# Binding a strand edge of Psb28

On the cyanobacterial Photosystem II reaction center Psb28 protein, the binder covers the edge of a β-strand, the acidic loop that follows it and part of a nearby helix.

Target: MTQIPSVQIFKNIPEEISGVSLRRDPSTGTHIAVIRFKTLASIEHFLSFRKSSRNALHLIDTEGEILIMPSGVKMFYGDIDGEELTGVECKLEIDRDDHWERFMRFMHRYAEANGLAYGESEST

Starting minibinder: GMAKLTKKSLIEKMKKILREAGVSEKDVEEAAKELREELKDFDDDDDVPYSMSLDMSFNYVELTVKYKDKNGQIKEFTVKFFNPKQ

Computed backbone of the complex, before any changes:
């Protein structure tokens, strides 16, 4: 059912990453990834089960599944046709180098399969 | 481009978003009163160009409404709720 590599918040509901920014916090050395979505396929499930203040991201590829809790989620709203979500940013803080290396392998596979350039649309 | 909603619909959208983020009904209603006062120059059925963002971090929920007032100026309205216990 689900193509791999896949990003999911709710099991079996793939989301589409629209952008990724990578940086390292200069004060702590923590690796930071900001994953952006233009919309969420799971928006109705997310809205229906709002008692939890946080939902994990499931990153699934040929090596298996990574489960990451975002340290922050930012949602953007403002669509001409009403109440629609226009963007979501999930901030990931990854302290361990081995976890970062695994995350980066996932991101490279995902980006290749989906034509995603880090921080911009693919043009080359 | 900014989306637009009537003043009434914009306030109701903010309330829905805050409820879904887990903000108490008491705090949602107070935020609605504050936004209604912020938008006092608009009638309930006036279109309001707007955008909103919701920031959910470990210890807080913050909602920002940007809107264009009747003079074409971009204004910001912000409410923040600290949630020190889960």
């Amino acid at each position: 059912m689900t193509q791999i590599p896949s990003v999911q918040i709710f099991k079996n509901i793939p989301e589409e990453i629209s952008g990724v920014s990578l940086r390292r916090d200069p004060s702590t050395g923590t690796h930071i990834a900001v994953i952006r979505f233009k919309t969420l396929a799971s928006i109705e499930h997310f809205l229906s089960f709002r008692k939890s203040s946080r939902n994990a991201l499931h990153l699934i590829d040929t090596e298996g599944e990574i489960l990451i809790m975002p340290s922050g989620v930012k949602m953007f709203y403002g669509d001409i046709d009403g109440e629609e979500l226009t963007g979501v940013e999930c901030k990931l803080e990854i302290d361990r180098d081995d976890h970062w290396e695994r995350f980066m392998r996932f991101m490279h596979r995902y980006a290749e399969a989906n034509g995603l350039a880090y921080g911009e649309s693919e043009s080359t | 481009g900014m989306a637009k909603l009537t003043k009434k619909s914009l306030i109701e959208k903010m309330k829905k978003i805050l409820r879904e983020a887990g903000v108490s009904e008491k705090d949602v209603e107070e935020a609605a009163k504050e936004l209604r006062e912020e938008l006092k120059d608009f009638d309930d059925d006036d279109d309001v160009p707007y955008s909103m963002s919701l920031d959910m971090s470990f210890n807080y929920v913050e909602l920002t409404v940007k809107y264009k007032d009747k003079n074409g100026q971009i204004k910001e309205f912000t409410v923040k709720f600290f949630n020190p216990k889960q």

In the binder's second strand, Met52, Leu54 and Met56 form backbone hydrogen bonds with target Tyr77, Met75 and Val73, respectively. All structures and outcomes here are computed, so the effects are plausible but untested. Each design modifies the incumbent, the best binder so far.

## Design 1

Lys13→Phe with Ser53→Ile gives a predicted gain and becomes the incumbent. In the first helix, Phe13 gives up lysine's hydrogen bond to target Gly82 and lies against target Tyr77 and Glu83. Ile53, like serine, meets target Phe76. Either replacement may cover the target's aromatic rings better.

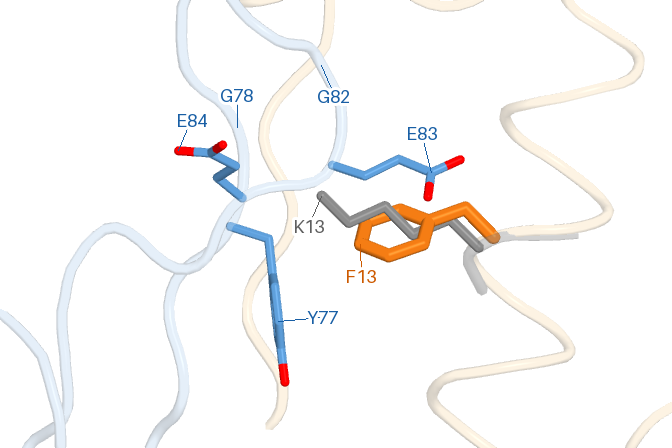
Lys13→Phe near target Tyr77, Gly82 and Glu83, with the old side chain gray, the new one orange and target residues blue. Dashes in these pictures mark polar contacts in a single prediction; only those that persist from model to model count as bonds in the text.

## Design 2

Leu5→Val, Ser9→Gln and Leu54→Glu are predicted to weaken binding greatly. Val5 loses leucine's contacts with target Gly82 and Glu83, and Gln9 has no lasting partner. Glu54 gains a salt bridge to target Arg50 and a hydrogen bond to Tyr77, which may not repay the lost packing and the cost of dehydrating a carboxylate.

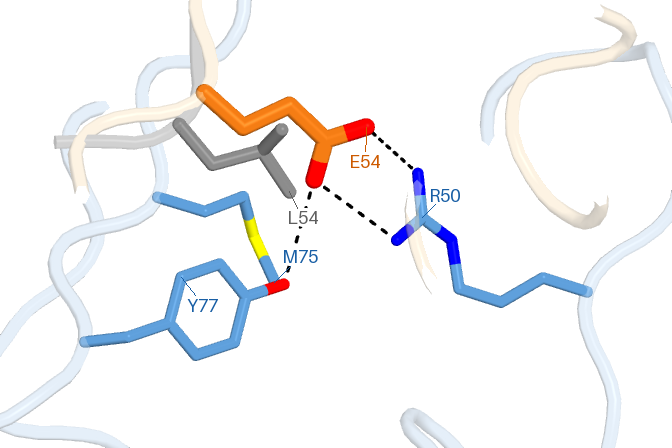
Leu54→Glu beside target Arg50, Met75 and Tyr77.

## Design 3

With Phe13→Ile, Asp55→Glu and Phe58→Tyr, predicted affinity is far lower. The old residues contact the target at Tyr77, Lys74 and Arg54, respectively. The variant has no reliable placement, so contacts cannot identify the cause.

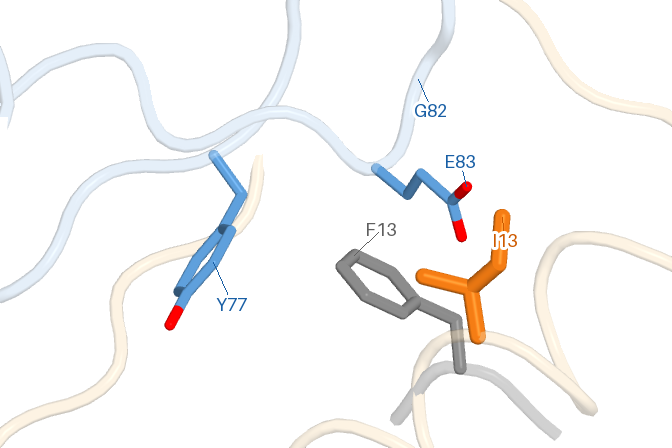
Phe13→Ile near target Tyr77, Gly82 and Glu83.

## Design 4

Tyr50→Asn, Met52→Glu and Val61→Asn bring a large predicted loss. In the incumbent, Tyr50 rests on target Gly78 and Gly82, and Met52 on target Tyr77, while Val61 is peripheral. No dependable complex emerges, perhaps because the polar replacements cannot reproduce that packing.

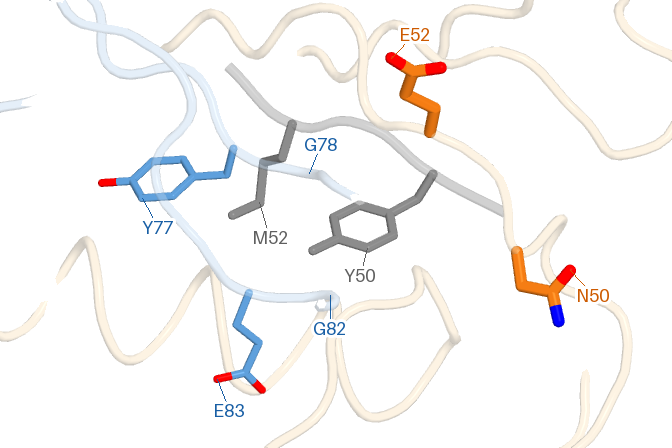
Tyr50→Asn and Met52→Glu, overlaid on the incumbent's pose, near target Tyr77, Gly78 and Gly82.

## Design 5

Met56→Ile, Asn59→Tyr and Gln86→Trp leave predicted affinity about level, and the incumbent stays. Ile56 keeps the backbone bond to target Val73 but trades packing against Val73 and Met75 for target Arg50. The two loop replacements lose only glancing contacts.

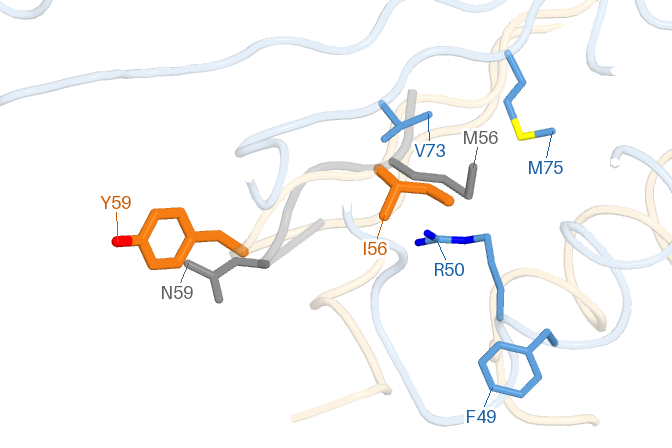
Met56→Ile and Asn59→Tyr with target Arg50, Val73 and Met75.

## Design 6

A large predicted loss follows Phe13→Trp, Glu20→Lys and Ser51→Asp. Trp13 keeps phenylalanine's partners, but Lys20 only grazes target Leu47, and binder Met52 stops packing against target Tyr77. The larger ring may disturb its neighbours, and Asp51 may be repelled by the acidic loop.

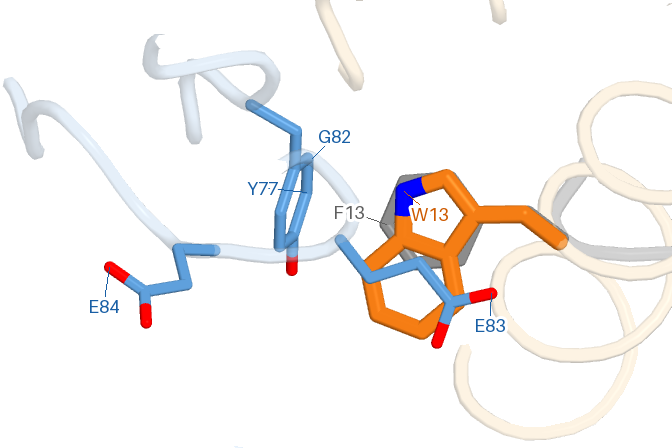
Phe13→Trp beside target Tyr77 and Glu83.

## Design 7

Asp55→Glu, Phe58→Pro and Lys85→Asn are predicted to strengthen binding, and all carry forward. Glu55 still meets target Lys74. Pro58 gives up target Arg50 and Arg54 and brushes Ser71. Target Arg50 gains a hydrogen bond from the backbone of binder Ala21 and a faint contact with Asn85. Proline may stiffen its loop, but the contacts offer no clear explanation.

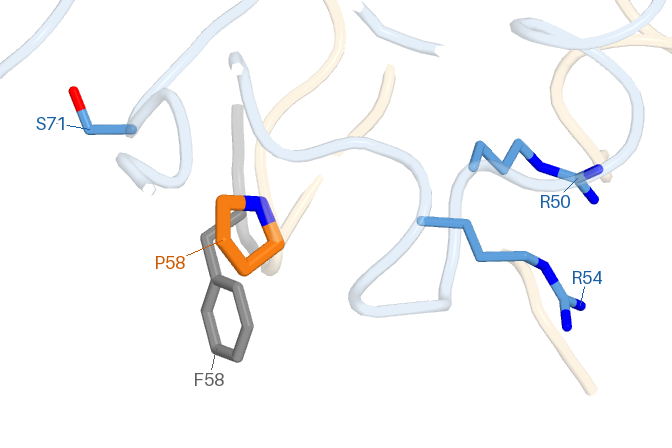
Phe58→Pro with target Arg50, Arg54 and Ser71.

## Design 8

Met2→Asn, Leu5→Tyr and Ile53→Glu make predicted affinity much lower. Glu53 forms a salt bridge with target Lys74, and Tyr5 a hydrogen bond with target Gly82. However, the binder shifts, Asn2 is disengaged, and Ala3 loses its packing against target Gly78 and Gly82. New polar bonds apparently cannot offset the altered fit.

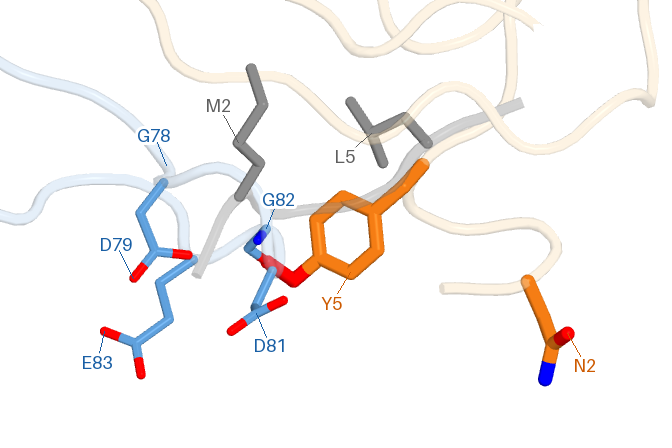
Leu5→Tyr and Met2→Asn near target Gly78, Asp79 and Gly82.

## Design 9

Ala21→Leu, Met52→Asp and Ile53→Gln produce a large predicted loss, with no trustworthy bound arrangement. The incumbent's Met52 and Ile53 lie by target Tyr77 and Phe76, so polar groups may be poor company for these rings. Added bulk at binder position 21 could also contribute.

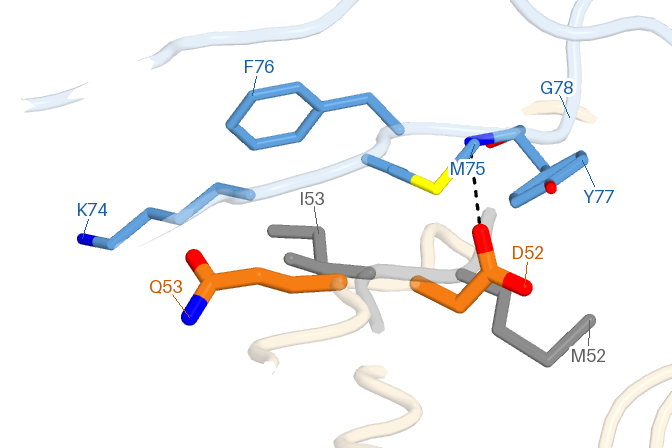
Met52→Asp and Ile53→Gln near target Phe76 and Tyr77.

## Design 10

Ala3→Asp with Leu54→Trp is predicted to weaken binding sharply, leaving the binder's position uncertain. Ala3 nestles against the target loop around Asp79, where a larger, negative side chain plausibly fits badly. Tryptophan may also crowd the space Leu54 fills beside target Met75.

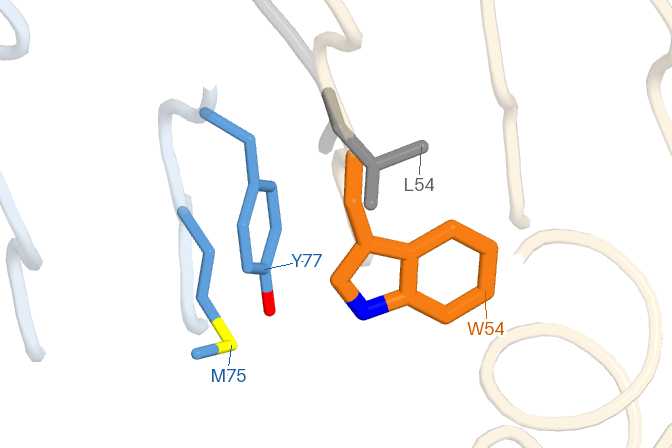
Leu54→Trp with target Met75 and Tyr77.

## Design 11

Glu20→Asp and Ile53→Leu make little predicted difference and are not kept. The shorter Asp20 loosens its contact with target Leu47, while Leu53 retains target Phe76 and adds Lys74. These effects may cancel.

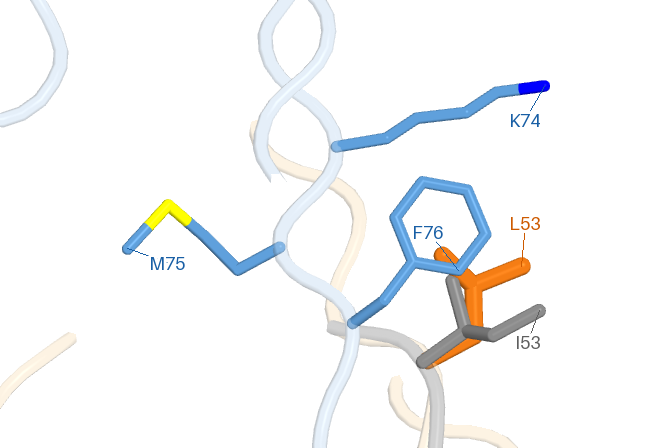
Ile53→Leu beside target Lys74 and Phe76.

## Design 12

With Glu20→Asp, Gly22→Ala and Glu55→Leu, predicted affinity is essentially unchanged, so the incumbent remains. Asp20 reaches target Leu47 this time, and Ala22 stays marginal. Leu55 lies against target Lys74 as glutamate does, suggesting that this contact needs no negative charge.

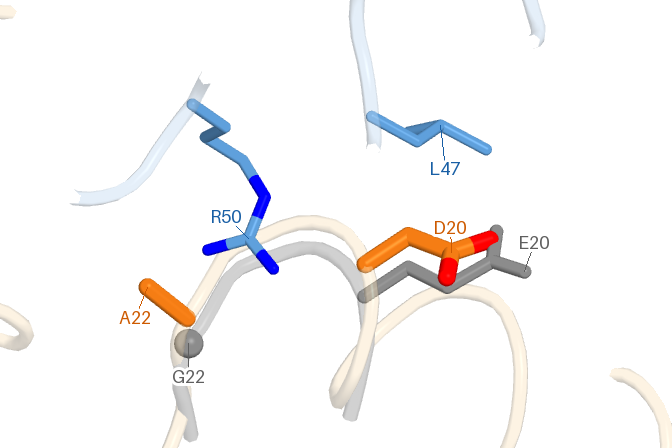
Glu20→Asp and Gly22→Ala near target Leu47 and Arg50.

## Design 13

Gly1→Ser, Ile17→Val and Ile53→Val are predicted to be roughly neutral and are set aside. Ser1 loses a fleeting contact. Val17 still meets target Tyr77, and Val53 covers target Phe76 and Lys74, so slightly smaller aliphatic groups seem sufficient.

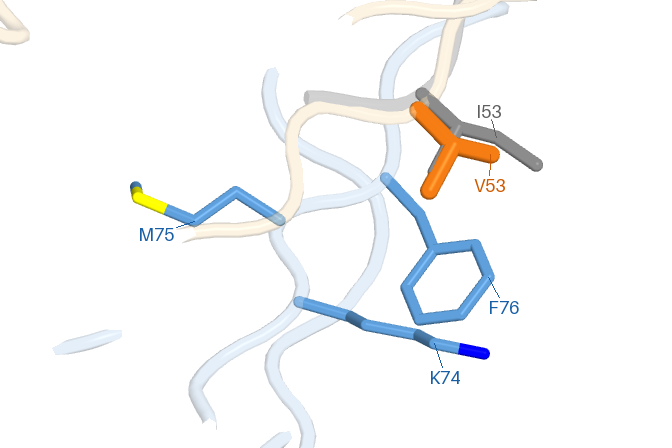
Ile53→Val beside target Lys74 and Phe76.

## Design 14

Phe13→Met, Ser51→Ala and Leu54→Lys yield no clear predicted change, and the incumbent holds. Met13 retains target Tyr77, Ala51 reaches target Ile80, and Lys54 keeps target Met75 while hydrogen-bonding to the Leu47 backbone. The binder shifts, and its Leu5 loses the acidic loop. Lysine's long hydrocarbon stem may stand in for leucine.

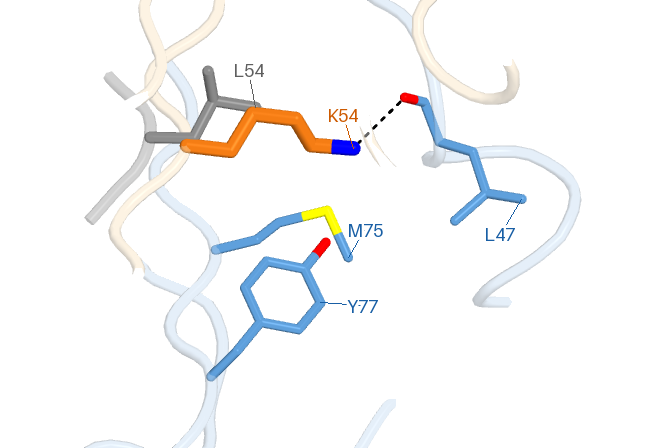
Leu54→Lys with target Leu47, Met75 and Tyr77.

## Design 15

With Lys4→Ile, Ser51→Lys and Ser57→Thr, predicted affinity is higher, making this the incumbent. Ser51 only skims the target, whereas Lys51 forms a salt bridge with target Asp79. Ile4 and Thr57 remain peripheral, so the charge pair is the likeliest cause, although it is not tested alone.

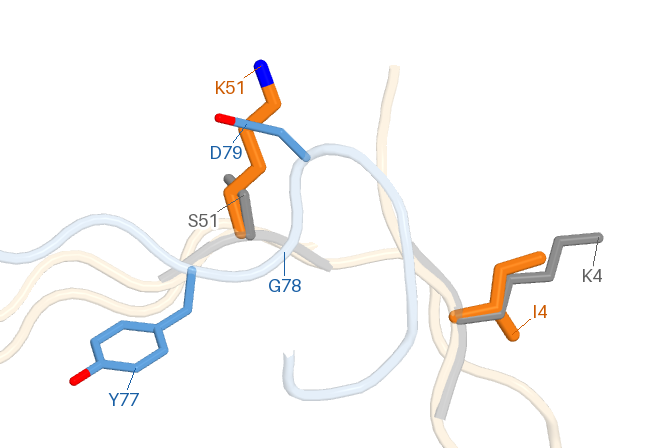
Ser51→Lys and Lys4→Ile near target Tyr77, Gly78 and Asp79.

## Design 16

Phe13→Leu, Glu20→Asn and Ile53→Tyr give a predicted loss. Leu13 loses target Tyr77 and Glu83, Asn20 exchanges target Leu47 for a backbone bond with Arg50, and Tyr53 keeps isoleucine's partners. Binder Ala3 and Leu5 also lose loop contacts. Reduced packing probably outweighs a new salt bridge between binder Lys16 and target Glu84.

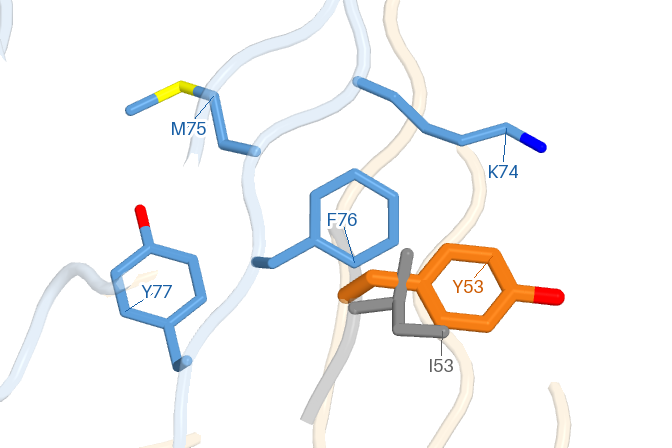
Ile53→Tyr beside target Lys74 and Phe76.

## What the predictions favor

Design 15 is the best overall, a large predicted gain over the start with a confidently modelled interface. It combines the replacements of designs 1, 7 and 15.

Final binder: GMAILTKKSLIEFMKKILREAGVSEKDVEEAAKELREELKDFDDDDDVPYKMILEMTPNYVELTVKYKDKNGQIKEFTVKFFNPNQ

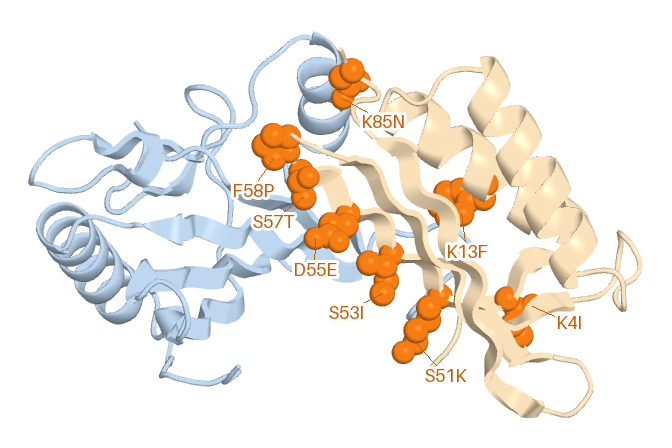
The final complex, with the target pale blue, the binder pale orange and side chains that differ from the start as orange spheres.

Because replacements always come in groups, individual preferences are inferences. The predictions favor a binder strand whose positions 52, 54 and 56 pair with the target backbone at Tyr77, Met75 and Val73. Methionine suits 52, leucine or possibly lysine suits 54, and methionine or isoleucine suits 56. Alongside them, lysine at 51 complements target Asp79, an aliphatic residue at 53 covers target Phe76, and 55 accepts glutamate or leucine.

From the binder's helix, Phe13 and a branched aliphatic residue at 17 cover target Tyr77, with methionine apparently tolerated at 13. The binder's small Ala3, nonpolar Leu5 and aromatic Tyr50 hold the acidic loop.

The predictions argue against acidic residues at binder positions 3 and 51 through 54, tryptophan at 13 or 54, leucine or isoleucine at 13, and salt bridges gained at the expense of existing packing.